Designing a minibinder against a viral HTH hxlR-type domain-containing protein

The surface that the binder covers on this viral HTH hxlR-type domain-containing protein is made of helices and neighboring loops. It mixes hydrophobic and aromatic side chains with charged ones, many of them basic. The binder, a helical protein of 82 residues, meets it mainly with helices 1 and 2, with a smaller contribution from helix 4.

Target sequence: MTYSNGYRTRRGILNVLLHYHRENTEATNVMILSDLRGRYGMDIKYIGYELRKLAADGMIKRRVYPRERKRDTYSLTDKALNTYKEWII

Starting binder sequence: SEEEEREDAENRIMALIASALRKFYGMGIKKADEVAFKVFEYLKEDEKLYRALVYLVKNYPEEEASEVIEKLVKIAVRDLSQ

All structures here are computed, and so is every verdict on whether a mutation strengthens binding, weakens it or leaves it alone; nothing is measured. Each trial makes one mutation in the working design, meaning the best design so far, and is compared with it. Residues of the target are labeled as such, and all others belong to the binder.

Trial 1 makes M14F in helix 1, and predicted affinity falls sharply. M14 packs against target V30, whereas the phenylalanine variant cannot be placed on the target with confidence. Both side chains are hydrophobic, so shape is the likelier problem: methionine can bend to fit a space that a rigid ring may not.

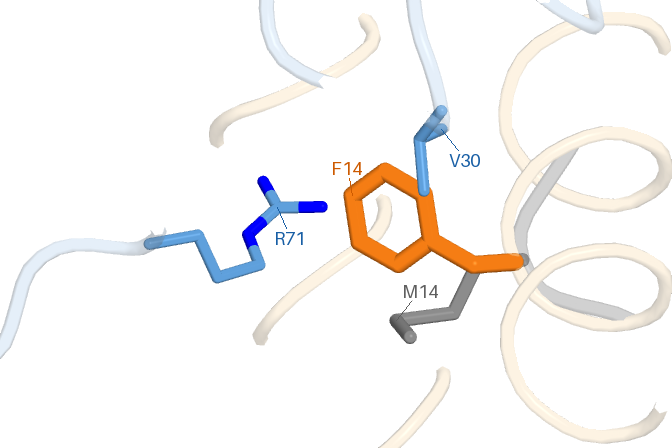
M14F is overlaid on the earlier design's pose near target V30 and R71, with the old side chain in gray, the new one in orange and target residues in blue. These views use one predicted model apiece and draw its polar contacts as dashes; some don't hold up in repeat predictions, and the text doesn't count them.

With D33P in helix 2, trial 2 brings a large fall in predicted affinity. D33 hydrogen bonds to target T28, packs against target T28 and M31, and holds target R71 through a salt bridge and a backbone hydrogen bond. The variant has no reliable modelled pose. Proline removes the carboxylate and tends to distort helices, and either effect could be responsible.

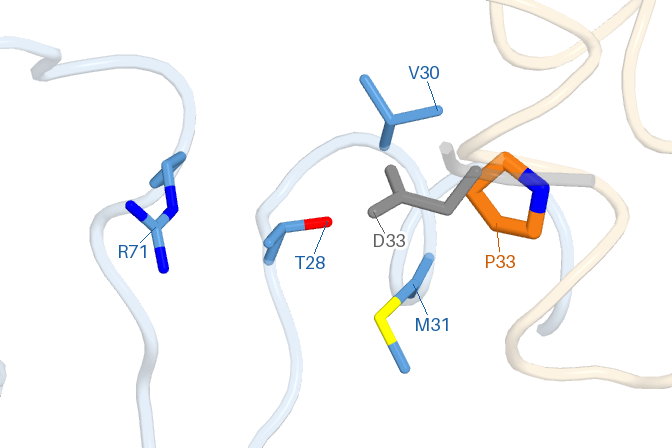
D33P is shown with target T28, V30, M31 and R71.

Trial 3 tests D8R in helix 1, and predicted affinity falls a long way. D8 rests against target Y46 and hydrogen bonds to the backbone of target G48. With arginine, the binder's position becomes uncertain. A short carboxylate is well suited to accepting a hydrogen bond from a backbone amide, a role that a long, positive side chain probably cannot fill.

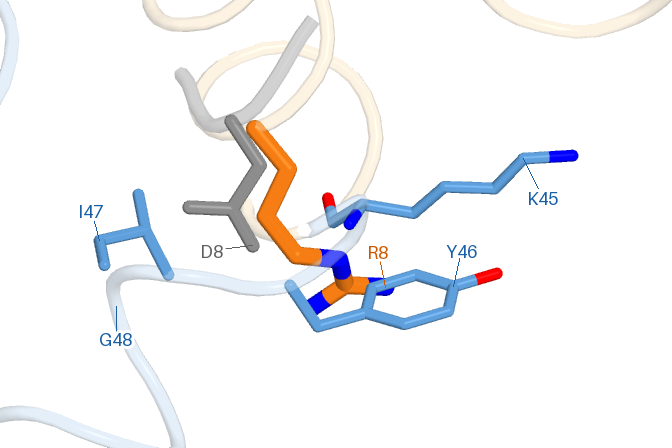
D8R is laid onto the earlier design's pose beside target K45, Y46, I47 and G48.

K30P, in trial 4, makes predicted affinity fall steeply. K30 sits in helix 2 and packs against target T25, and no dependable complex emerges for the variant. Because proline has no backbone amide hydrogen, damage to the helix may matter more than the lost contact. The result therefore says little about whether lysine itself is needed.

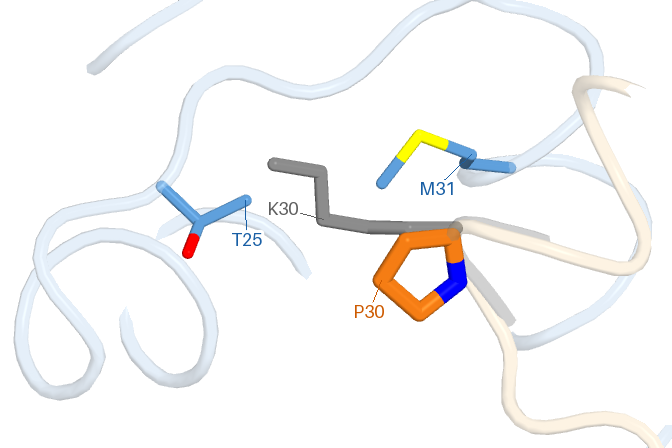
K30P is superimposed on the earlier design's pose with target T25 and M31.

Trial 5 reverses a charge in helix 4 with E62K, and predicted affinity falls heavily. E62 packs against target R37 and D43, forming a salt bridge with the arginine while lying close to the like charge of the aspartate. Lysine might have suited target D43, but the variant finds no convincing placement. This suggests that pairing with target R37 matters more.

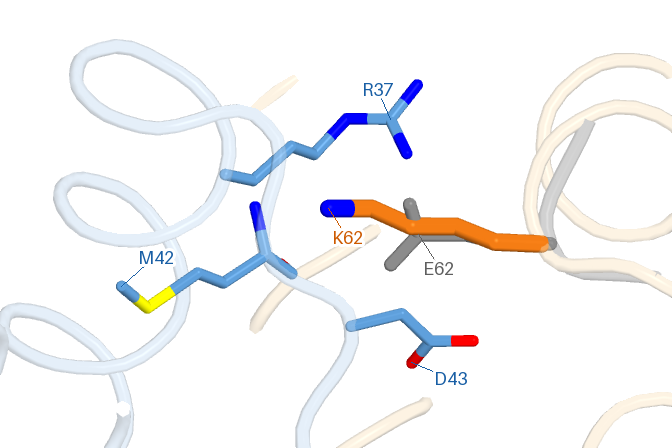
E62K is overlaid on the earlier design's pose near target R37, M42 and D43.

For E4R in trial 6, the fall in predicted affinity is large. E4, near the start of helix 1, forms a salt bridge with target R52, and the variant's binding mode is unresolved. An arginine would face another arginine, plausibly turning an attraction into a repulsion.

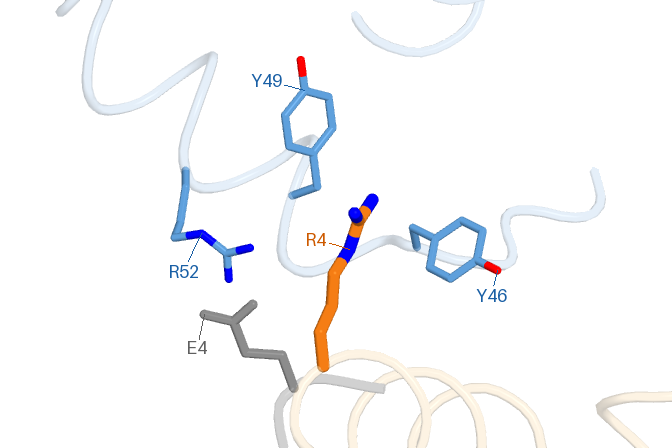
E4R is laid onto the earlier design's pose beside target Y46, Y49 and R52.

Trial 7 trims a helix 2 side chain with F37A, and predicted affinity falls sharply. F37 packs against target R71, and without the ring there is no trustworthy model of the complex. An aromatic face is a good partner for arginine's long chain and flat, charged tip. Alanine is probably too small to offer such support.

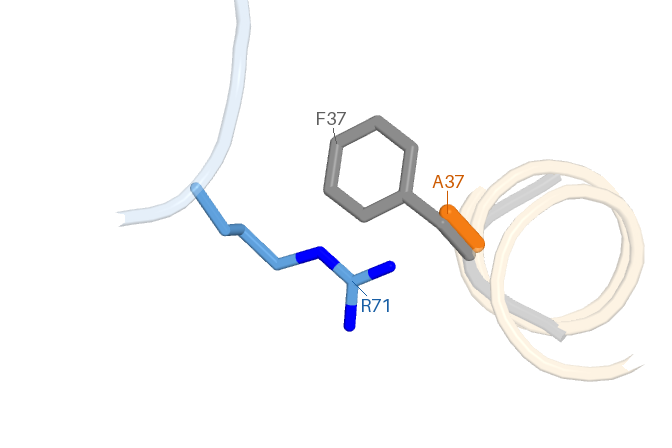
F37A is superimposed on the earlier design's pose next to target R71.

In trial 8, R22Y in helix 1 makes predicted affinity fall markedly. R22 hydrogen bonds to target S34 and forms a salt bridge with target D35. Tyrosine can hydrogen bond but carries no positive charge, and its ring may fit poorly. With no clear pose for the variant, these causes cannot be separated. The starting sequence is still the working design.

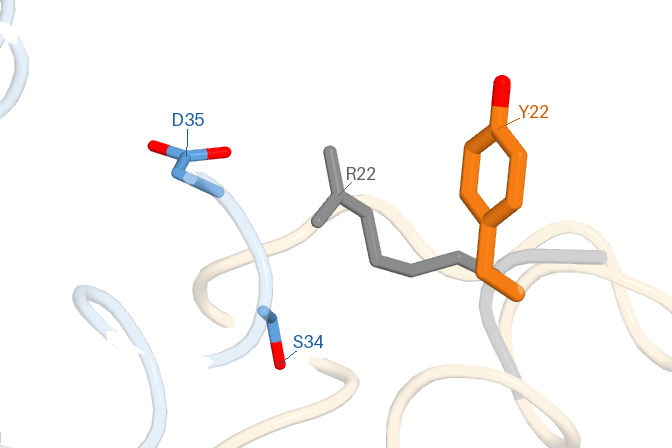
R22Y is shown with target S34 and D35.

Trial 9 introduces R12H in helix 1, and predicted affinity rises. R12 forms a salt bridge with target D43 and packs against target K45. Histidine gives up the bridge, stays against target K45 and adds packing on target Y46, so a ring near these side chains may be worth more than the charge pair. Elsewhere, E4 gains packing on target R52, L16 leaves target R37, and S19 and R22 lose their hydrogen bonds to target S34. R12H is carried into the working design.

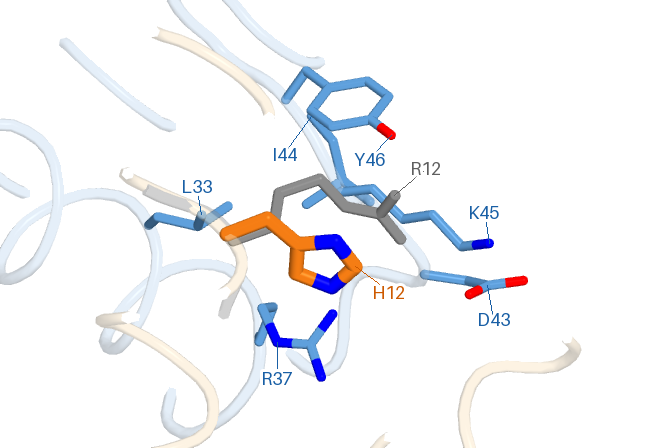
R12H is shown among target L33, R37, D43, I44, K45 and Y46.

A15L, in trial 10, leaves predicted affinity about the same. A15 in helix 1 packs against target L33, and leucine reaches target R37 as well. E10 gains packing and a salt bridge with target K70, and I29 packs on target M31. However, D8 loses its hydrogen bond to target G48, and D33 loses its salt bridge and backbone hydrogen bond with target R71. Gains and losses seem to cancel, and alanine stays.

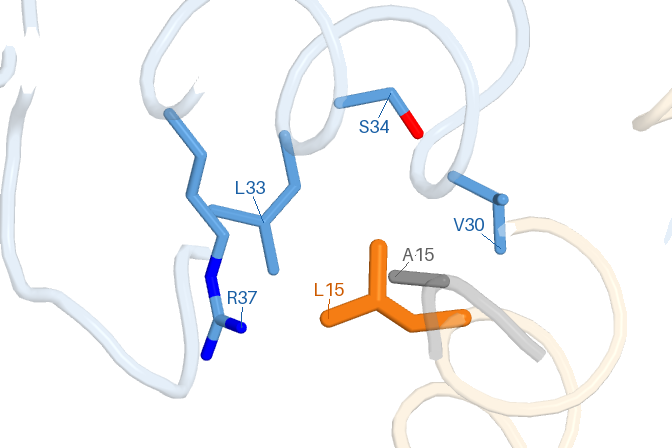
A15L is shown beside target V30, L33, S34 and R37.

Trial 11 shortens a helix 1 side chain with E4D, and predicted affinity holds steady. Like glutamate, aspartate packs against target R52 and forms a salt bridge with it. Taken with E4R, this suggests that the negative charge matters more than the exact reach. The working design keeps E4.

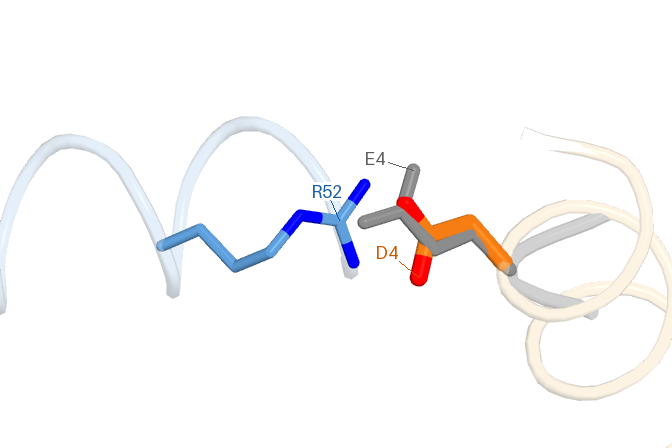
E4D is shown facing target R52.

With N11L in trial 12, predicted affinity falls considerably. N11 in helix 1 packs against target N29 and V30, while leucine keeps target N29 and trades target V30 for target K70. E10 gains packing and a salt bridge with that lysine, and S19 regains its hydrogen bond to target S34. Meanwhile, E4 loses hold of target R52, and D8 loses its hydrogen bond to target G48. Leucine may seat the helix differently, at the expense of the polar contacts near its start. The mutation is discarded.

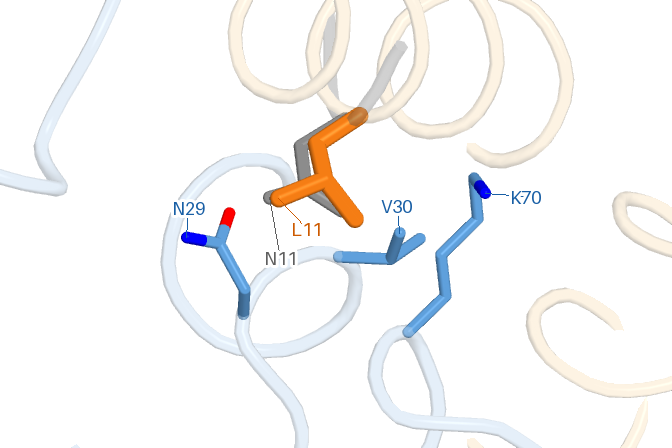
N11L is shown with target N29, V30 and K70.

Trial 13 makes A9I in helix 1, and predicted affinity rises strongly. Alanine only grazes target Y46, whereas isoleucine packs against it, with no contact changes noted elsewhere. The larger hydrophobic side chain probably covers a part of the ring that a methyl group leaves exposed. A9I joins H12 in the working design.

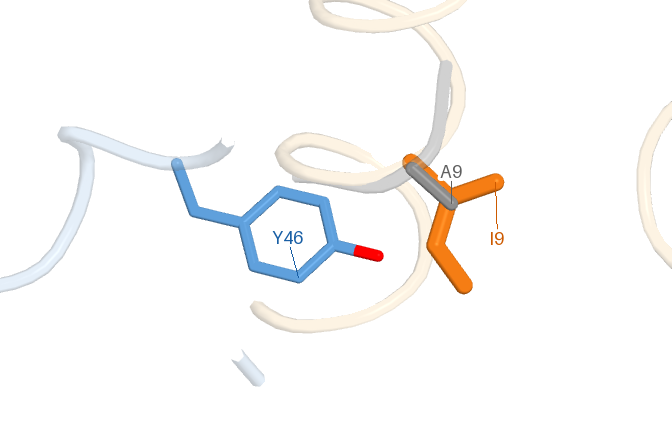
A9I is shown next to target Y46.

Trial 14 tests A18V, also in helix 1, and predicted affinity is essentially unchanged. Valine, like alanine, makes only glancing contact with target V30 and S34. E10 and M14 gain packing on target K70, and E10 forms a salt bridge with it. In exchange, D33 loses its backbone hydrogen bond to target R71, and E41 loses a salt bridge with target R69. The added bulk apparently finds little to pack against, and A18 is retained.

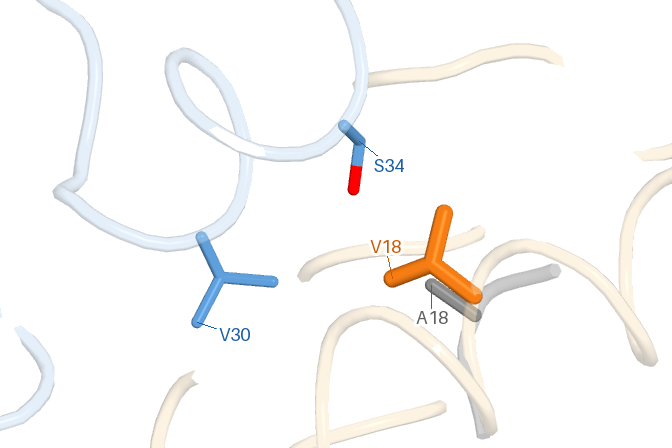
A18V is shown near target V30 and S34.

H12Y, in trial 15, makes predicted affinity rise. Tyrosine packs against target K45 and Y46 just as histidine does, so the contact partners alone do not explain the gain. A larger ring may cover them more fully, which would fit the progression from arginine to histidine to tyrosine at this helix 1 position. The working design now carries I9 and Y12.

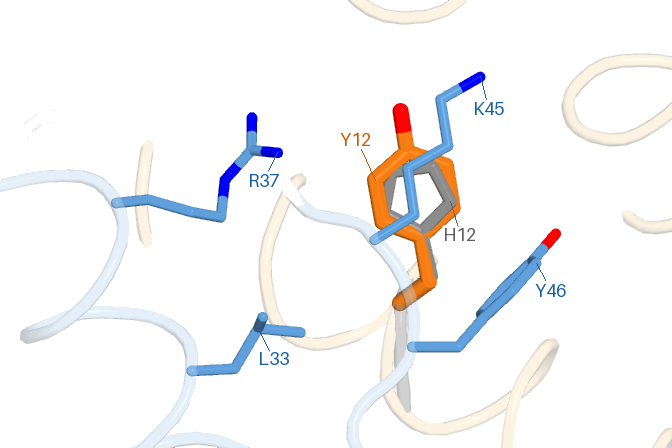
H12Y is shown among target L33, R37, K45 and Y46.

In trial 16, D8L brings a steep fall in predicted affinity. The aspartate's packing on target Y46 and hydrogen bond to the target G48 backbone give way to leucine packing on target G48 and Y49. The binder shifts, E4 loses its packing and salt bridge with target R52, and N11 comes away from target V30. Since both arginine and leucine fare badly here, the aspartate's hydrogen bond probably helps set the position of helix 1. D8 stays.

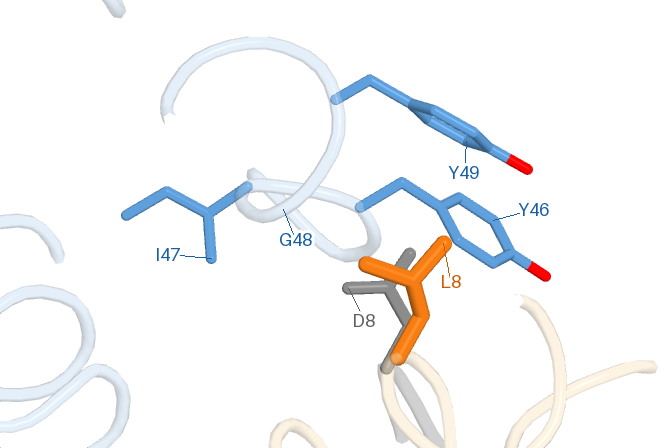
D8L is shown beside target Y46, I47, G48 and Y49.

Trial 17 applies E4D to the current working design, and predicted affinity shows no real change. Either acid packs against target R52 and keeps the salt bridge. The tolerance for a shorter side chain thus persists with I9 and Y12 present, and E4 remains.

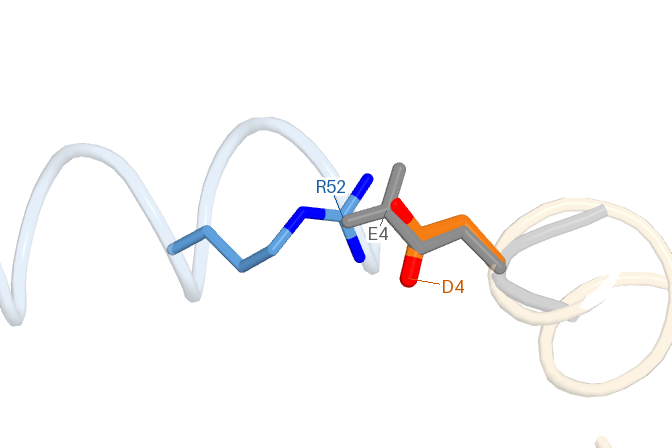
E4D is shown with target R52.

Trial 18 makes D33K in helix 2, and predicted affinity falls sharply. Lysine still packs against target T28 and M31 and adds target V30, but the hydrogen bond to target T28 and the bonds to target R71 are gone. E5 gains packing on target Y46, while Y12 leaves that ring to pack against and hydrogen bond with target D43. E4 also loses packing on target R52, and M14 on target R71. Lysine is compatible with a helix, so this result points more directly than D33P to a need for the carboxylate. The mutation is not kept.

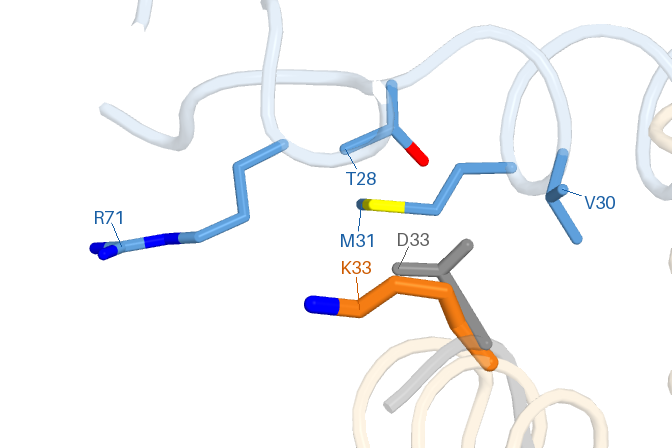
D33K is shown with target T28, V30, M31 and R71.

The best design overall is the one from trial 15, which differs from the start by A9I and, by way of histidine, R12Y. Its predicted affinity is far higher than that of the starting design, and its interface is modelled with confidence.

Final binder sequence: SEEEEREDIENYIMALIASALRKFYGMGIKKADEVAFKVFEYLKEDEKLYRALVYLVKNYPEEEASEVIEKLVKIAVRDLSQ

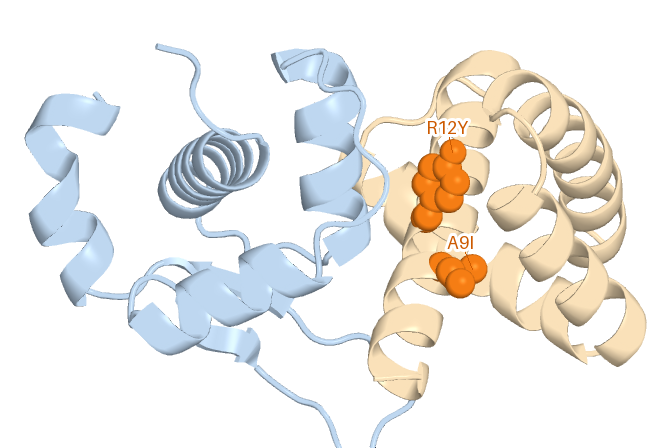
The whole final complex is shown with the target in pale blue, the binder in pale orange and the side chains that differ from the start as orange spheres.

For this target, the predictions favor hydrophobic and aromatic packing around target Y46, with isoleucine at binder position 9 and a ring at position 12, where tyrosine does best of those tried. They also favor acidic side chains at specific sites: aspartate at 8 for the backbone of target G48, aspartate at 33 for target T28 and R71, glutamate or aspartate at 4 for target R52, and glutamate at 62 for target R37. Asparagine at 11 is preferred to leucine beside target N29 and V30. A flexible methionine at 14 and an aromatic ring at 37 both lie against target R71 in the final model. E7 and E41 add salt bridges to target R62 and R69, and I29 packs on target S34 and D35, although none of these positions is tested.

The predictions argue against positive charges at 4, 8, 33 and 62, leucine at 8 or 11, phenylalanine at 14, alanine at 37 and proline at 30 or 33. Tyrosine at 22 also fares badly in the starting design, though R22 is not among the final interface contacts. Modest enlargement at 15 or 18 brings no predicted gain. Added bulk is favored where it packs against target Y46 and leaves the binder's acidic contacts in place.